The target was the AraC/XylS-type helix-turn-helix domain of the urease operon transcriptional activator from Escherichia coli.

Target sequence: QAITHLITQEPQKKWHLDDVAKALFTTPSTLRRHLNREGVSFRQLLLDVRMGMALNYLTFSNYSVFQISHRCGFGSNAYFCDVFKRKYNMTPSQFRLQ

Starting minibinder: MKTVEEEFLEDLESLERIIKKLELQVKLAINAIRNSEHPLEALGLAVGHITQQLEKLVRWIEEKVKKYKELA

Here is the predicted structure of the unmutated complex.
Amino acid sequence: QAITHLITQEPQKKWHLDDVAKALFTTPSTLRRHLNREGVSFRQLLLDVRMGMALNYLTFSNYSVFQISHRCGFGSNAYFCDVFKRKYNMTPSQFRLQ
Amino acid sequence: MKTVEEEFLEDLESLERIIKKLELQVKLAINAIRNSEHPLEALGLAVGHITQQLEKLVRWIEEKVKKYKELA
Repeated sequence: QAITHLITQEPQKKWHLDDVAKALFTTPSTLRRHLNREGVSFRQLLLDVRMGMALNYLTFSNYSVFQISHRCGFGSNAYFCDVFKRKYNMTPSQFRLQ
Repeated sequence: MKTVEEEFLEDLESLERIIKKLELQVKLAINAIRNSEHPLEALGLAVGHITQQLEKLVRWIEEKVKKYKELA
């Protein structure tokens, strides 16, 4: 929850585990141990948070898919759409049309 | 130029679309929990995400209510 809040404040930042640990006043090894207990990598967690932000924008805004990819911190619209489709089994555009 | 009634109907149509997307998000969360190797973690993420969506919906409604009070 705290990690999610932190990342959503600066979604475009190139977040590394060390940055999050520092911001939460803990060590990278403590944070890594917590993530390992939960069965997730830091990269997977970052991706999930960014996808949750994308769902928010698709639901509540009129931003284009390109704008959403940028605002959520994805470097490539094509990568964003690919990850989104793999996770939700539909494109961002298809989700919006529902 | 839109009338107040036309704006209100457009806002209700937007609310309908938002509700349909929230329903879809719940369905996606159910599937994610069922297919997860770590179902308690998947549940926690889904609940957190859906809670944020509902909070945004409440704020969206509050903004619309404020708009129509100013027109009255």

All structures and outcomes described here were computational predictions, not laboratory measurements.

The first mutant changed binder lysine 21 to leucine and was expected to be a weaker binder than the starting design. In the first helix, Lys21 had rested against target Thr59, Phe95 and Arg96 and hydrogen-bonded to the Arg96 backbone. A leucine side chain cannot make that bond, a possible explanation, although the mutant could not be placed reliably on the target. The starting design remained the current lead.

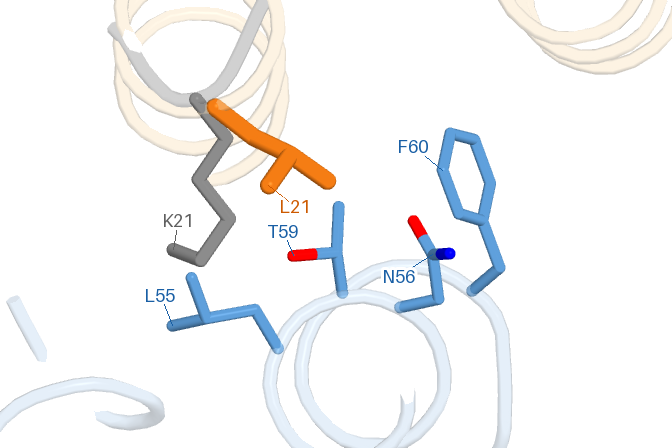
Lysine 21 to leucine near target Leu55, Asn56, Thr59 and Phe60, with the old binder overlaid on the new pose (old side chain gray, new orange, target blue). Here and below, any dashes link polar atoms that lie close in one sampled model; the text counts only contacts that most of the models share.

Changing histidine 38 to asparagine, in the binder's connecting loop, left expected binding about the same. His38 had only grazed target Glu38 and Gly39, so there may have been little to lose, but the mutant's placement was uncertain. Histidine stayed.

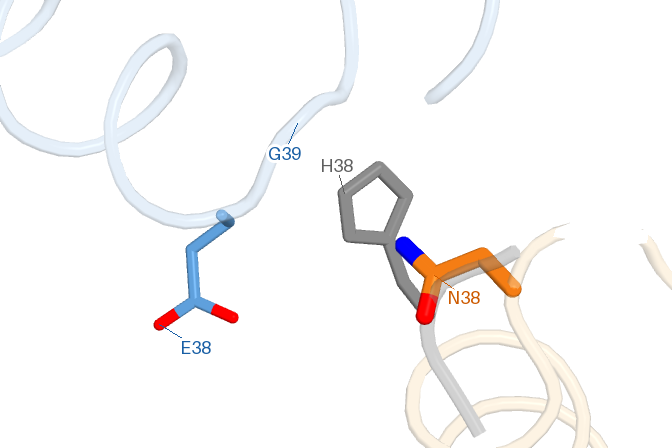
Histidine 38 to asparagine, beside target Glu38 and Gly39.

With leucine 28 changed to phenylalanine, the design was expected to be a stronger binder. From the first helix, Leu28 had reached only target Tyr88, whereas Phe28 also met Leu55, Met90 and Phe95. The larger ring probably filled this hydrophobic patch more completely. This mutant became the current lead.

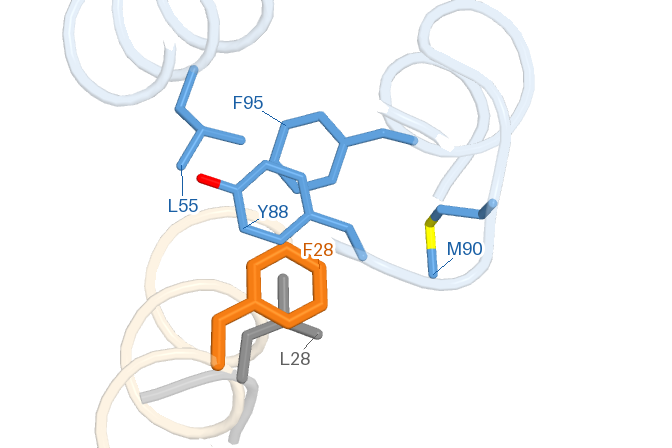
Leucine 28 to phenylalanine, among target Leu55, Tyr88, Met90 and Phe95.

The next mutant combined serine 14 to arginine, histidine 38 to serine, glutamate 41 to tyrosine and lysine 56 to asparagine, and was expected to bind more strongly. In the second helix, Glu41 had held its negative charge near target Glu38. Tyr41 removed that likely repulsion, lay against target Val40, Leu45 and Asp48, and hydrogen-bonded to Asp48. New hydrogen bonds also joined Arg14 to the target backbone at Thr59 and Phe60, Ser38 to the backbone of target Glu38, and binder Asn56 to the target's own Asn56. No replacement could be credited alone, and all four were carried forward.

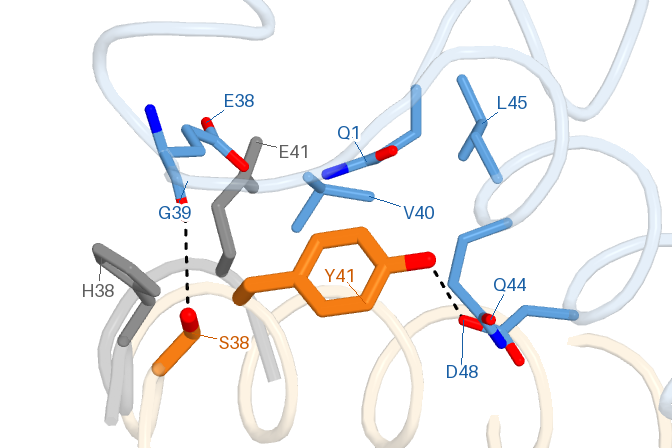
Glutamate 41 to tyrosine and histidine 38 to serine, with target Glu38, Gly39, Val40, Leu45 and Asp48.

Changing binder asparagine 56 to glutamine made no clear difference to predicted binding. The longer amide still touched target Asn56 and Phe60 but lost the hydrogen bond to the former, while small contacts appeared elsewhere. That bond therefore seemed dispensable. The current lead was kept.

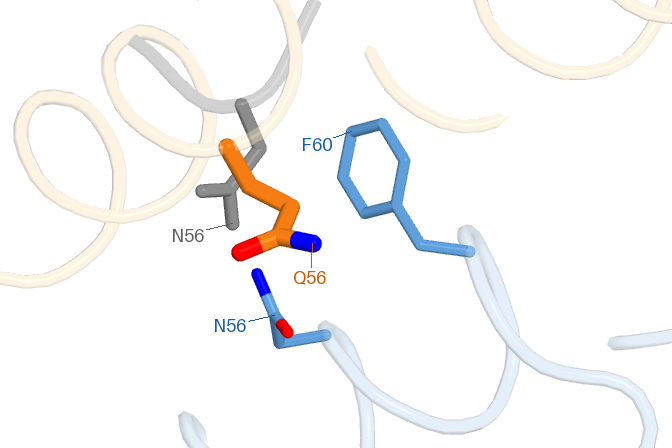
Binder asparagine 56 to glutamine, beside target Asn56 and Phe60.

The lysine 21 to histidine mutant was expected to bind about as well as the current lead. His21 preserved lysine's contacts and added hydrogen bonds to target Thr59 and the Phe95 backbone. However, binder Gln25 lost its own bond to Thr59 and its contact with Phe95, so gains and losses may have cancelled. Lysine was retained.

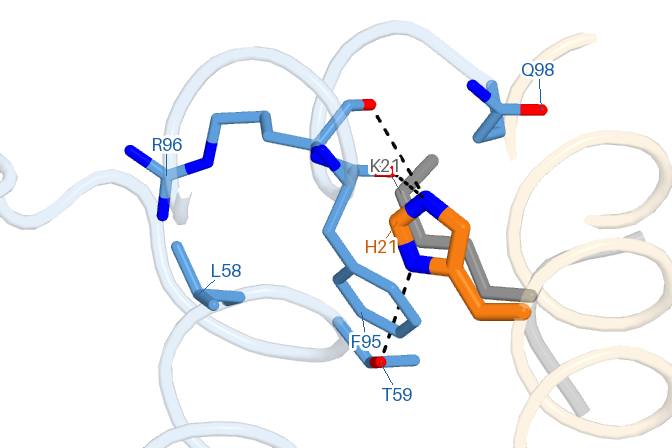
Lysine 21 to histidine, with target Thr59, Phe95 and Arg96.

Together, threonine 3 to serine, glutamate 16 to lysine and histidine 49 to phenylalanine left predicted strength essentially unchanged. Binder positions 3 and 16 made no lasting contact with the target before or after. In the second helix, His49 had touched target Gly52, and Phe49 reached Asp48 and Val49 as well. The wider contact brought no evident benefit, and the mutant was set aside.

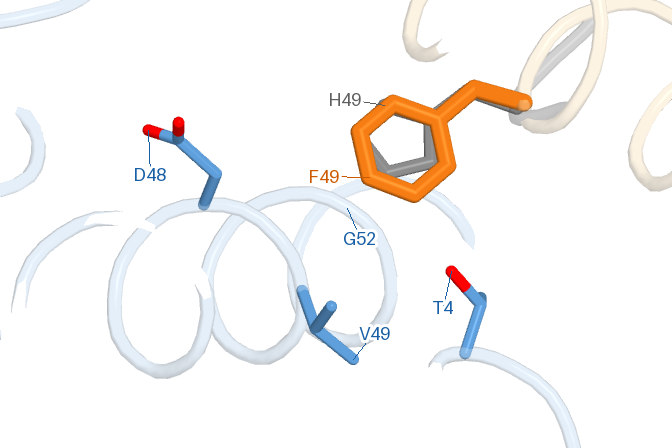
Histidine 49 to phenylalanine, near target Asp48, Val49 and Gly52.

Changing leucine 57 to asparagine produced what was expected to be a far weaker binder. Both side chains, in the second helix, lay against target Phe60, so the presence of a contact did not explain the difference. More likely, a polar amide was a poor partner for the aromatic ring, shedding water without gaining a hydrogen bond to the target. Binder Leu24 and Gln53 also lost touch with target Met90 and Asn56, respectively. Leucine stayed.

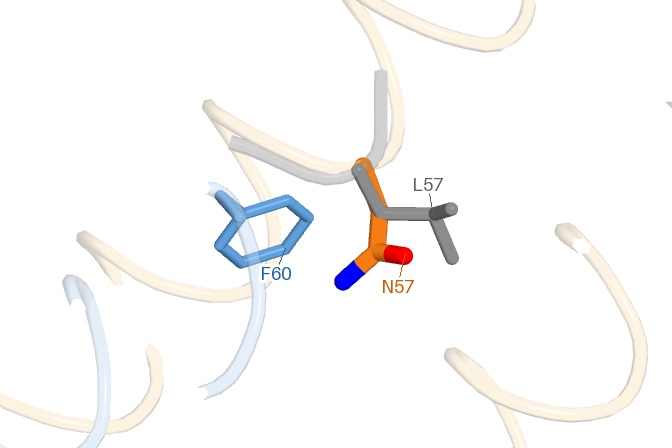
Leucine 57 to asparagine, beside target Phe60.

A mutant carrying lysine 21 to asparagine, leucine 24 to tyrosine and glutamine 25 to isoleucine was expected to be a comparable binder. Asn21 hydrogen-bonded to target Thr59 and Gln98 instead of Arg96, and Tyr24 kept leucine's target neighbors, Met90, Phe95 and Gln98. Ile25 still met target Leu55 and Phe95 but could not bond to Thr59, a role Asn21 may have taken over. None was adopted.

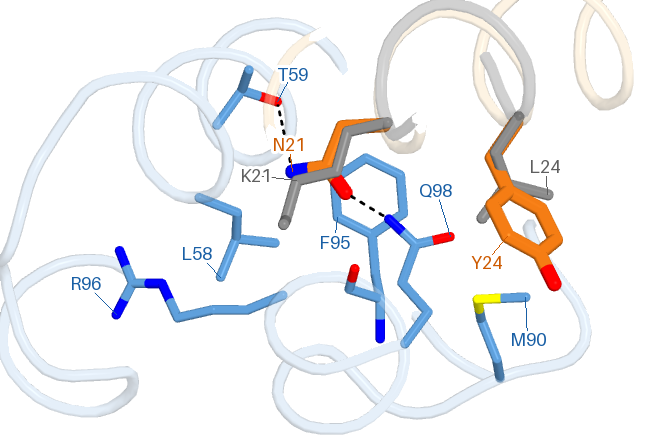
Lysine 21 to asparagine and leucine 24 to tyrosine, with target Thr59, Met90, Phe95, Arg96 and Gln98.

When arginine 14 was changed to valine, expected binding held steady. Valine gave up the hydrogen bonds to the target backbone at Thr59 and Phe60 and made no stable contact in their place, suggesting that those bonds contributed little. The current lead stood.

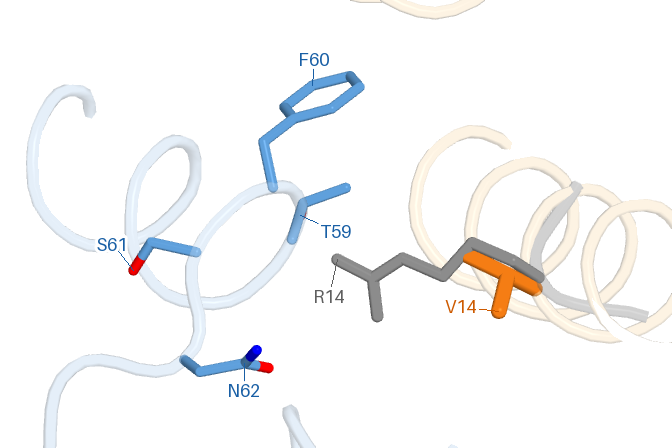
Arginine 14 to valine, near target Thr59, Phe60, Ser61 and Asn62.

Combining arginine 14 to leucine, leucine 24 to phenylalanine, asparagine 56 to tyrosine and leucine 57 to valine gave a binder expected to be weaker. Phe24 gained target Tyr88 and lost Gln98, while binder Phe28 lost target Met90, perhaps because the two rings competed for one patch. Hydrogen bonds from binder positions 14, 25 and 56 disappeared, and the smaller Val57 may have covered target Phe60 less well. These effects could not be separated, and all four replacements were dropped.

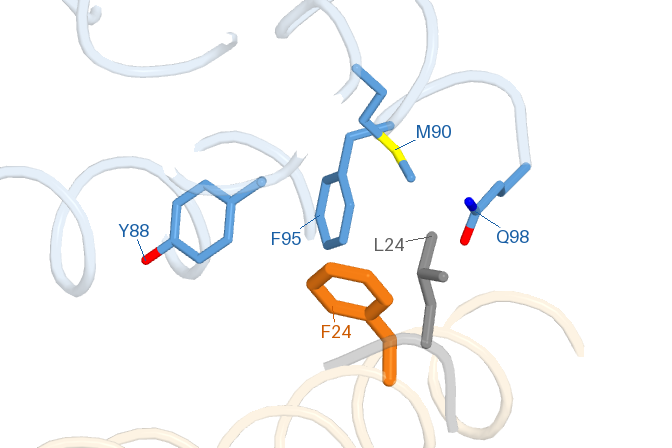
Leucine 24 to phenylalanine, among target Tyr88, Met90, Phe95 and Gln98.

With binder serine 38 changed to histidine, leucine 45 to isoleucine and histidine 49 to phenylalanine, predicted binding was much as before. His38 added contacts with target Gly39 and Val40, and Phe49 with target Thr4, Val49 and Met53. Ile45, however, lost leucine's contact with target Asp48 and only skimmed the surface, possibly offsetting those gains. The mutant was not kept.

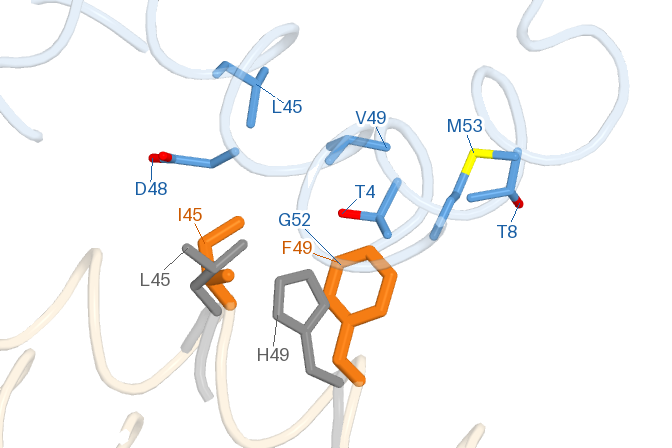
Histidine 49 to phenylalanine and leucine 45 to isoleucine, near target Thr4, Leu45, Asp48, Val49, Gly52 and Met53.

The histidine 49 to leucine mutant was expected to be neither a stronger nor a weaker binder. Leucine sat against target Gly52 just as histidine had, suggesting that this contact did not need histidine's polar ring. His49 remained.

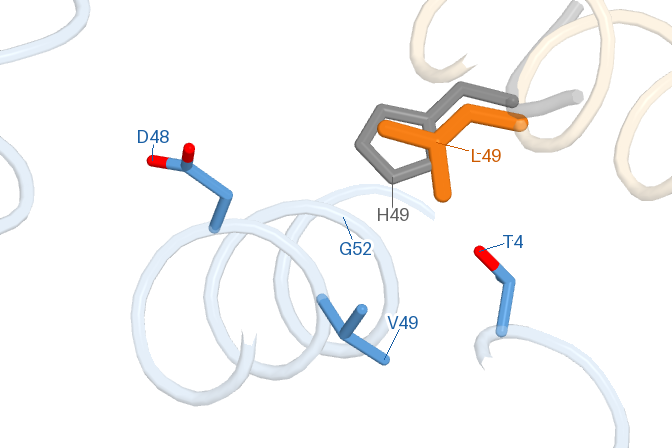
Histidine 49 to leucine, near target Thr4, Asp48, Val49 and Gly52.

Another mutant joined arginine 14 to serine, phenylalanine 28 to isoleucine and asparagine 56 to phenylalanine, and was expected to be a much weaker binder. Ile28 retained target Tyr88 and Phe95 but no longer reached Leu55 or Met90, and binder positions 14 and 56 lost their hydrogen bonds. Because those bonds had seemed dispensable, losing the ring at position 28 was a plausible cause, though this mutant did not isolate it. The current lead was unchanged.

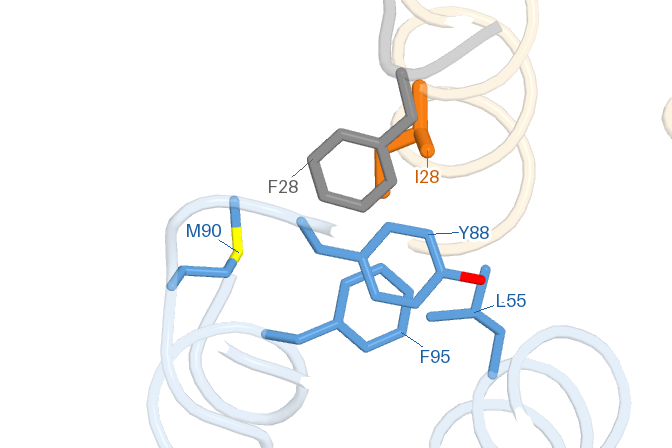
Phenylalanine 28 to isoleucine, among target Leu55, Tyr88, Met90 and Phe95.

Changing binder lysine 20 to arginine, glycine 44 to arginine and leucine 45 to phenylalanine gave what was expected to be a far stronger binder. Neither Lys20 nor Gly44 had engaged the target consistently. Now Arg20 hydrogen-bonded to the backbone of target Gln98, and the positive Arg44 formed a salt bridge with target Glu38. Phe45 kept leucine's contact with target Asp48 and extended to the hydrophobic Val49. Charge pairing, hydrogen bonding and broader packing may all have helped, and the three replacements were kept together.

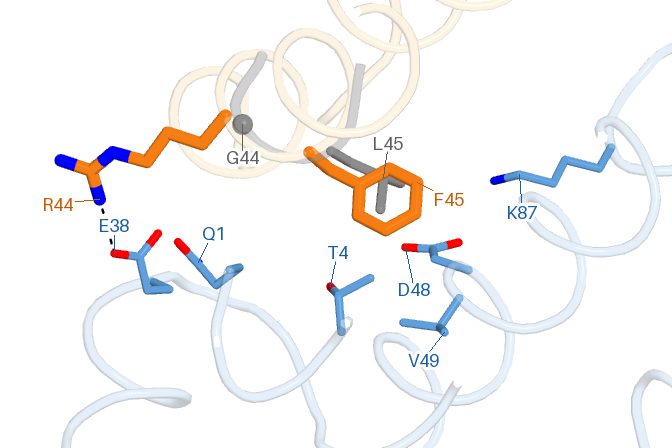
Leucine 45 to phenylalanine and glycine 44 to arginine, with target Glu38, Asp48 and Val49.

This mutant was the best of the series, with a confidently modelled interface, and was expected to be a far stronger binder than the starting design.

Final sequence: MKTVEEEFLEDLERLERIIRKLELQVKFAINAIRNSESPLYALRFAVGHITQQLENLVRWIEEKVKKYKELA

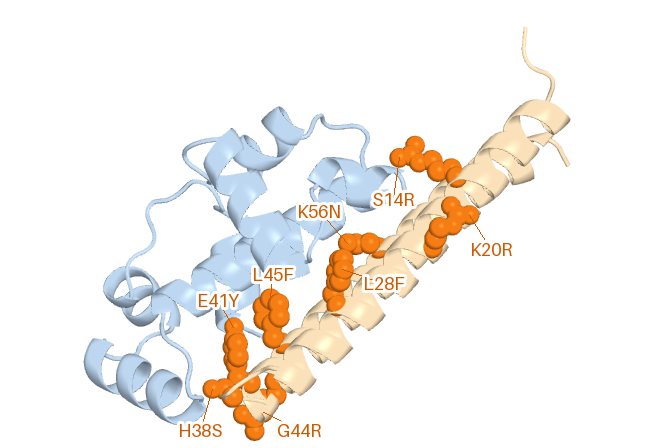
The final complex, with the target pale blue, the binder pale orange and side chains that differ from the start as orange spheres.

Overall, the predictions favored hydrophobic coverage of two target sites: an aromatic ring at binder position 28 against Leu55, Tyr88, Met90 and Phe95, and leucine at position 57 against Phe60. Between them, position 21 suited a side chain able to hydrogen-bond near target Thr59 and Arg96. Facing the target's acidic Glu38 and Asp48, the favored designs carried Tyr41, a positive Arg44 and an aromatic Phe45, with Arg20 reaching target Gln98 at the other side of the interface, although these were tested only in combinations. Binder positions 14 and 49 were tolerant, and position 56 accepted either amide. The predictions argued against a polar residue at 57 and leucine at 21 and, less directly, against a smaller aliphatic residue at 28 or a negative charge beside target Glu38.